# Mutating an antibody Fv against a Vibrio NIPSNAP domain-containing protein

The target was a NIPSNAP domain-containing protein from Vibrio: MEVIMLYRIDPEKDLMFAREFLDKPLGSPSPGLSRVLNRMRYDPTGHQLFILTKVPFKEFVLVEMPPEREKPLVYMEEFQFSSIEEAEVELFKMRWKALTGKDLEAQLSE

The starting Fv, numbered sequentially along each chain: VH: QVQLVQSGAEVKKPGASVKVSCKASGYTFTNYDISWVRQAPGQGIEWMGWISNIFGTTNYAQKVQGRVTMTTDRSTSTAYMDLRSLRSDDTAVYYCARVGPDIDGQYLYKTLDSVWGQGTTVTVSS VL: DVVMTQSPLSLPVTLGQPASISCRSSQSVEMFNGVTMLNWFQQRPGQSPRRLIYKVSNRDSGVPDRFSGSGSGTDFTLKISRVEAEDVGFYYCMQDYQLPLTFGGGTKVEIK

Nothing was measured in a lab; all structures and effects on binding were computer predictions.

## Candidate 1

Valine in place of VH Thr28, isoleucine in place of VH Leu108 and arginine in place of VL Leu99 ranked about level with the start, which remained the parent sequence. Position 28 traded a hydrogen bond to the target's Glu70 backbone for packing against its Pro72. VH Ile108 reached target Val63 but lost a backbone hydrogen bond with target Thr53, while VL Arg99 only grazed the surface. Gains and losses may have cancelled.

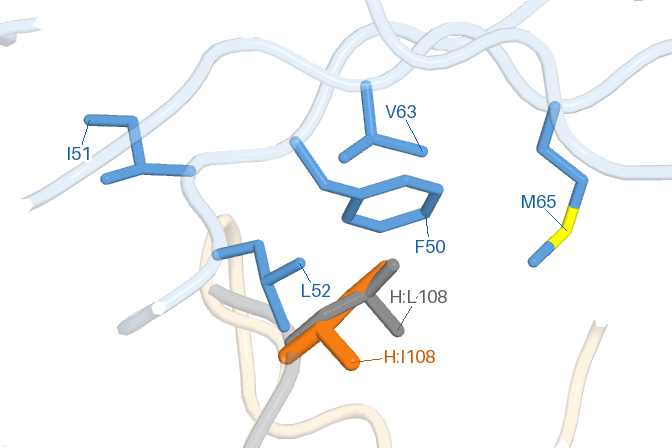
Isoleucine (orange) in place of VH Leu108 (gray), with target Phe50, Ile51, Leu52 and Val63 in blue. Only one of the repeated predictions is pictured each time, with dashes for its possible hydrogen bonds; the text follows the consensus of the predictions, so the two can differ.

## Candidate 2

With tryptophan in place of Asn31, methionine in place of Trp50 and phenylalanine in place of Asn59, all in VH, the design ranked worse. Asn31 had rested against target Pro72 and Leu73, hydrogen-bonding to the latter's backbone, an arrangement bulky tryptophan might disrupt. The other two had made no stable contact. The complex could not be modelled reliably, leaving the cause uncertain.

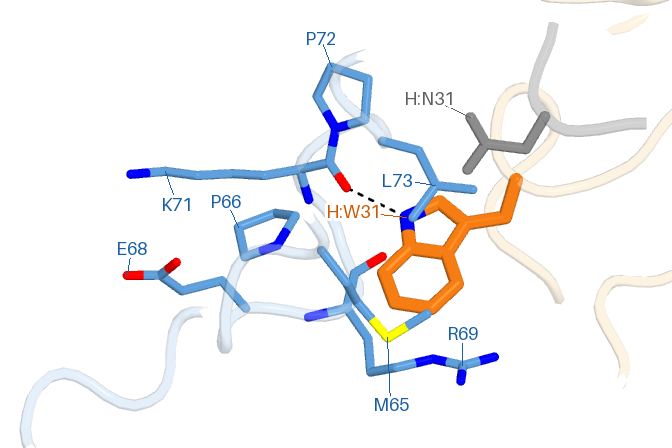
Tryptophan in place of VH Asn31, near target Pro72 and Leu73.

## Candidate 3

Phenylalanine in place of VH Lys110 and valine in place of VL Glu30 were predicted to strengthen binding, and both were kept. Position 110 still lay against target Leu52, which plausibly preferred an aromatic neighbour to a charged one. VH Phe55 now met that leucine too, while VL Val30 brushed target Phe57. Either mutation could have been responsible.

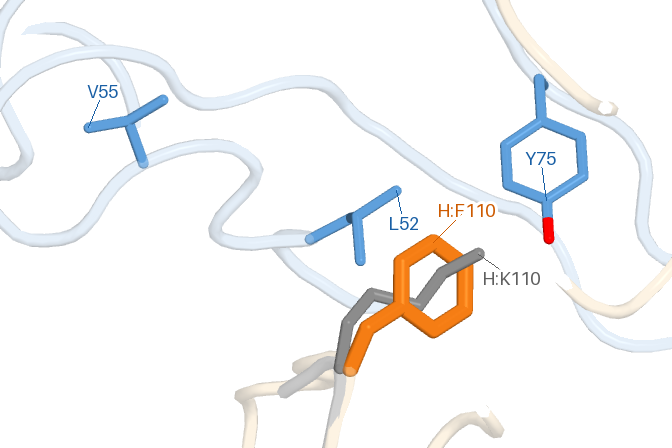
Phenylalanine in place of VH Lys110, with target Leu52, Val55 and Tyr75.

## Candidate 4

In VH, aspartate in place of Asn31, arginine in place of Tyr107 and isoleucine in place of Leu108 came out far behind in the prediction. No trustworthy pose emerged. Tyr107 had covered target Ile51 and Ile84 and hydrogen-bonded to target Glu88. Arginine could complement that acid, but probably suited the isoleucines poorly.

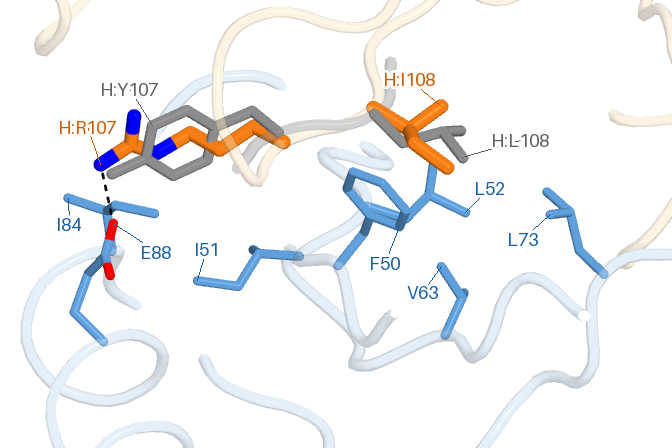
Arginine in place of VH Tyr107 and isoleucine in place of VH Leu108, with target Ile51, Leu52, Ile84 and Glu88.

## Candidate 5

Serine in place of VH Gly100 was predicted to weaken binding. Neither residue held the target steadily, so contacts offered no explanation. Losing glycine's backbone freedom may have affected CDR-H3 in this parent sequence.

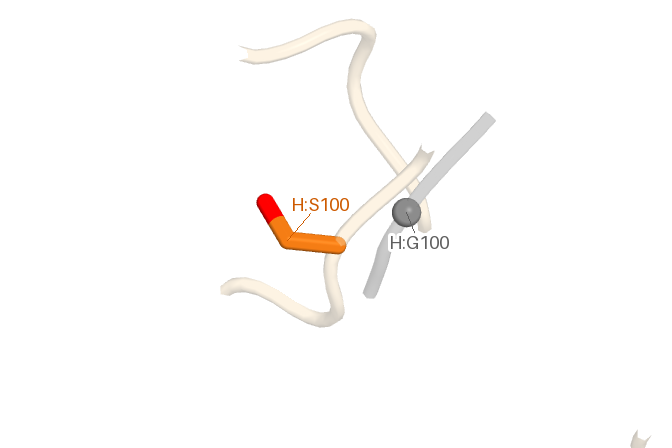
Serine in place of VH Gly100, with no target residue close enough to draw.

## Candidate 6

Isoleucine in place of VH Pro101 ranked better and entered the parent sequence. Proline had made no lasting contact, whereas isoleucine packed against target Tyr75. VH Phe55 also gained target Glu77 and VH Leu108 gained target Val63, although VH Asn31 lost its hydrogen bond. This lone mutation earned the credit, probably by covering the aromatic ring and perhaps by relaxing the loop.

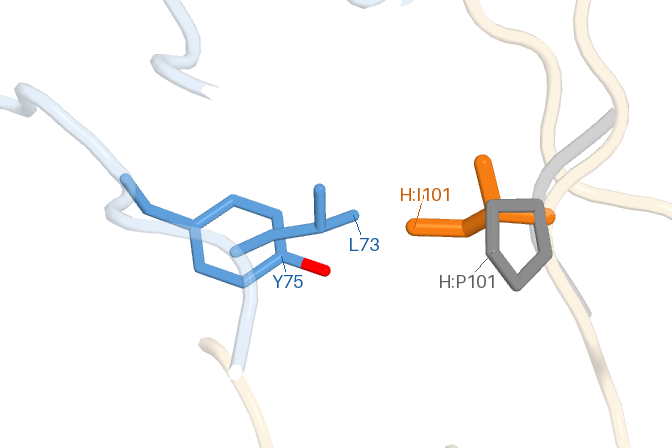
Isoleucine in place of VH Pro101, beside target Leu73 and Tyr75.

## Candidate 7

A VH carrying glutamate in place of Asn31, tyrosine in place of Phe55 and leucine in place of Tyr107 was predicted to bind far worse. Its placement was uncertain, so only the old contacts gave clues. Leucine could not replace tyrosine's hydrogen bond to target Glu88, and an added hydroxyl might have crowded position 55 among target Leu52, Lys54, Tyr75 and Glu77.

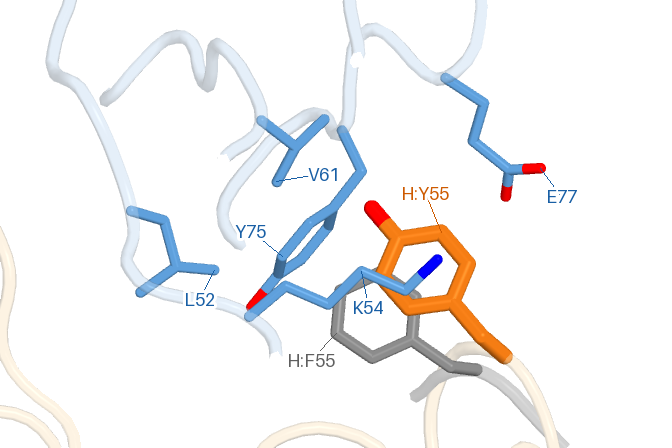
Tyrosine in place of VH Phe55, with target Leu52, Lys54, Tyr75 and Glu77.

## Candidate 8

Serine in place of VH Gly100, valine in place of VH Ile103 and tyrosine in place of VL Leu101 came out ahead in the prediction, and all were carried forward. The smaller valine kept target Phe50 but gave up target Met65, and the other positions had no steady contacts. None of this explained the gain. Serine alone had hurt earlier, so its cost was perhaps outweighed, or altered by the neighbouring VH Ile101.

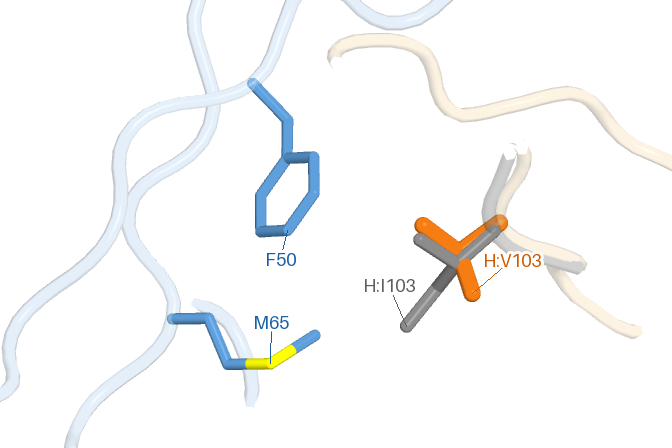
Valine in place of VH Ile103, near target Phe50 and Met65.

## Candidate 9

Asparagine in place of VH Val103 and methionine in place of VH Leu108 left predicted binding essentially unchanged, and neither was adopted. Asparagine still touched target Phe50. The flexible methionine preserved leucine's packing and backbone hydrogen bonds and extended to target Leu73, but the wider reach brought no evident net benefit.

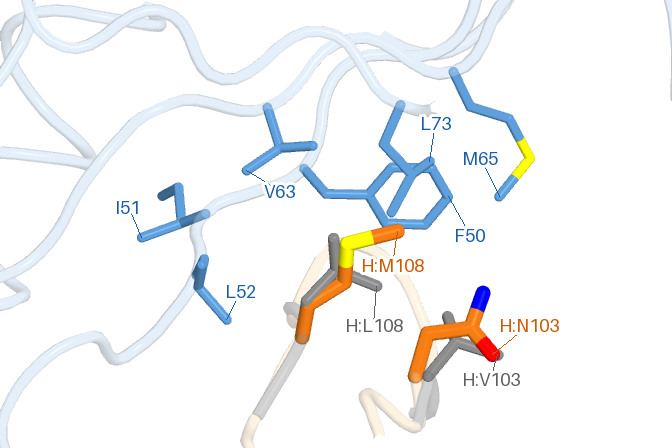
Asparagine in place of VH Val103 and methionine in place of VH Leu108, with target Phe50, Leu52 and Leu73.

## Candidate 10

Leucine in place of VH Ile54 and tyrosine in place of VH Gln106 ranked far worse than the parent sequence. Both positions kept their target partners, Tyr75 for the former and Arg41 and Ile51 for the latter. However, VH Phe55 lost target Leu52 and Lys54, and VH Ile101 lost target Tyr75. The new shapes may have shifted the loops enough to spoil that packing.

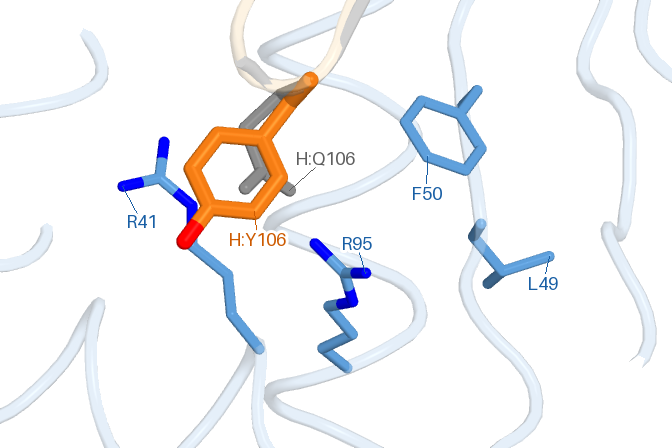
Tyrosine in place of VH Gln106, with target Arg41, Leu49, Phe50 and Arg95.

## Candidate 11

This candidate combined tyrosine in place of VH Phe110 with two reversions, isoleucine in place of VH Val103 and leucine in place of VL Tyr101. It was predicted to bind worse. Yet VH Ile103 recovered target Met65 and VH Tyr110 added target Lys54, so contacts did not account for the decline. Burying a hydroxyl or undoing a useful mutation were both possible causes.

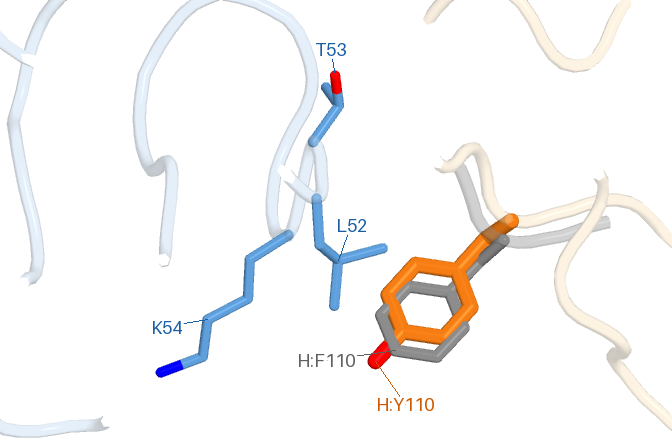
Tyrosine in place of VH Phe110, alongside target Leu52, Thr53 and Lys54.

## Candidate 12

In VL, leucine in place of Val29, phenylalanine in place of Met37 and glutamate in place of Asp96 were predicted to strengthen binding and joined the parent sequence. None engaged the target steadily, before or after. Elsewhere, VH Tyr109 met target Thr53 as VL Met31 left it, VL Phe32 reached target Leu26, and VL Gln98 reached target Phe57. The mutations probably acted indirectly, by repositioning the loops.

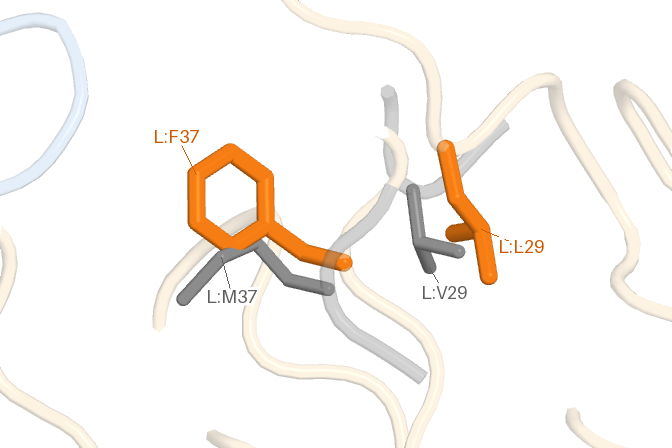
Leucine in place of VL Val29 and phenylalanine in place of VL Met37, with no target residue near enough to show.

## Candidate 13

With tryptophan in place of Tyr97, phenylalanine in place of Leu99 and glycine in place of Tyr101, all in VL, the Fv came out far behind in the prediction. Tryptophan retained target Phe57, but positions 99 and 101 lost touch with target Pro56, and VL Met31 slipped off target Phe57. Larger rings may have fitted badly, or glycine may have left CDR-L3 unsupported.

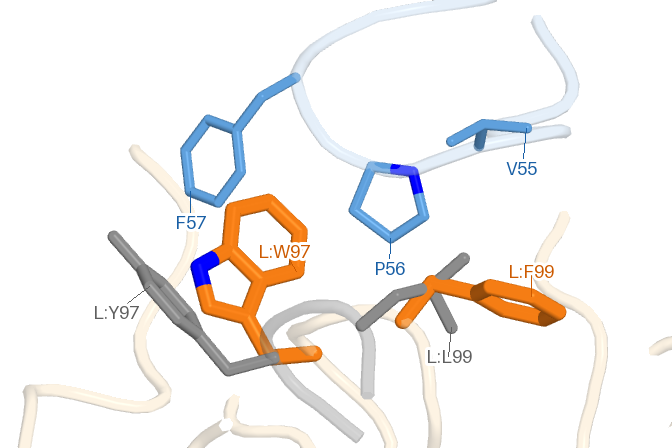
Tryptophan in place of VL Tyr97 and phenylalanine in place of VL Leu99, near target Val55, Pro56 and Phe57.

## Candidate 14

Isoleucine in place of VH Tyr107 and tyrosine in place of VH Leu108 were predicted to weaken binding greatly. The model found no convincing bound arrangement. Isoleucine lacked the hydroxyl for target Glu88, and tyrosine was possibly too large for leucine's seat among target Phe50, Leu52 and Val63.

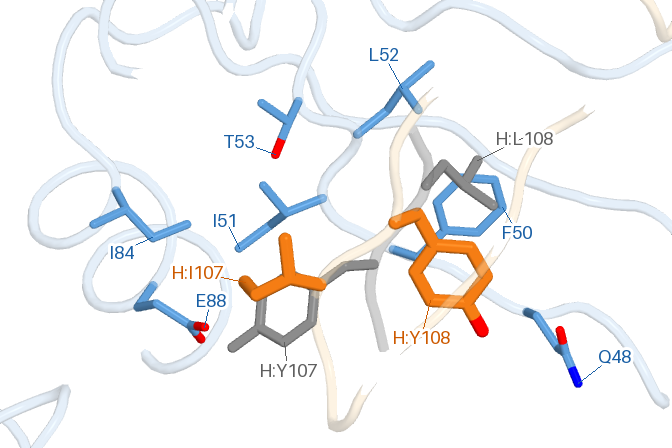
Isoleucine in place of VH Tyr107 and tyrosine in place of VH Leu108, with target Phe50, Leu52, Ile84 and Glu88.

## Candidate 15

Glutamine in place of VH Ile54, phenylalanine in place of VH Tyr107 and histidine in place of VL Tyr101 ranked far worse. Phenylalanine kept target Ile51 and Ile84 but lost the hydrogen bond to target Glu88. Gln54 still met target Tyr75, though VH Ile101 lost it, and VH Phe55 lost target Leu52 and Val61. New hydrogen bonds from VH Gln106 to target Glu88 and Arg95 apparently failed to compensate. The missing hydroxyl was a plausible cause, but was never tested alone.

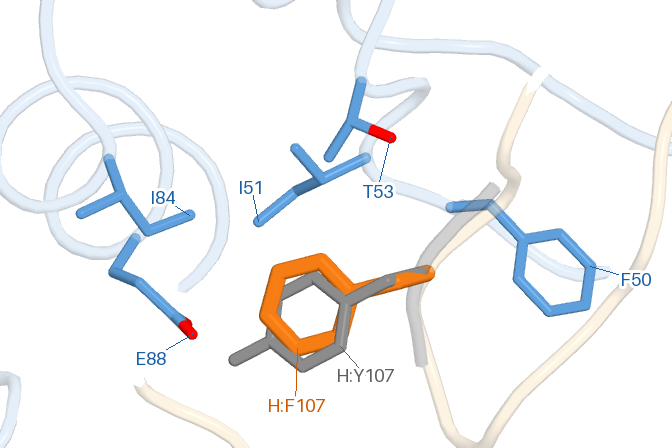
Phenylalanine in place of VH Tyr107, with target Ile51, Ile84 and Glu88.

## The best design and what the target favored

Candidate 12, which also carried the mutations of candidates 3, 6 and 8, ranked best overall and far better than the start, with a confidently predicted interface.

Its sequence: VH: QVQLVQSGAEVKKPGASVKVSCKASGYTFTNYDISWVRQAPGQGIEWMGWISNIFGTTNYAQKVQGRVTMTTDRSTSTAYMDLRSLRSDDTAVYYCARVSIDVDGQYLYFTLDSVWGQGTTVTVSS VL: DVVMTQSPLSLPVTLGQPASISCRSSQSLVMFNGVTFLNWFQQRPGQSPRRLIYKVSNRDSGVPDRFSGSGSGTDFTLKISRVEAEDVGFYYCMQEYQLPYTFGGGTKVEIK

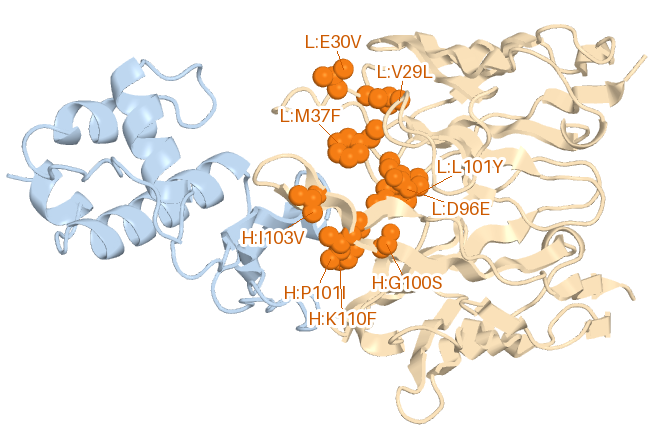
The final complex, with the target pale blue, the Fv pale orange and side chains differing from the start as orange spheres.

The predictions favored a CDR-H3 that paired its backbone, at VH Gln106 and Leu108, with the target strand containing Ile51 and Thr53. They also favored tyrosine at VH 107, offering a ring to target Ile51 and Ile84 and a hydroxyl to target Glu88. Every candidate replacing it ranked far worse, though each carried other mutations.

Around that core, the preferred side chains were hydrophobic: VH Ile54 and Ile101 on target Tyr75, VH Phe55 and Phe110 on target Leu52, and VH Val103 and Leu108 on target Phe50, with methionine apparently tolerated at 108. VL Met31, Tyr97, Gln98 and Leu99 covered target Pro56 and Phe57, seemingly helped by residues behind the interface.

The predictions argued against combinations putting aromatic rings at VH 31, 106 or 108 or at VL 99, and against treating an extra contact as an improvement in itself.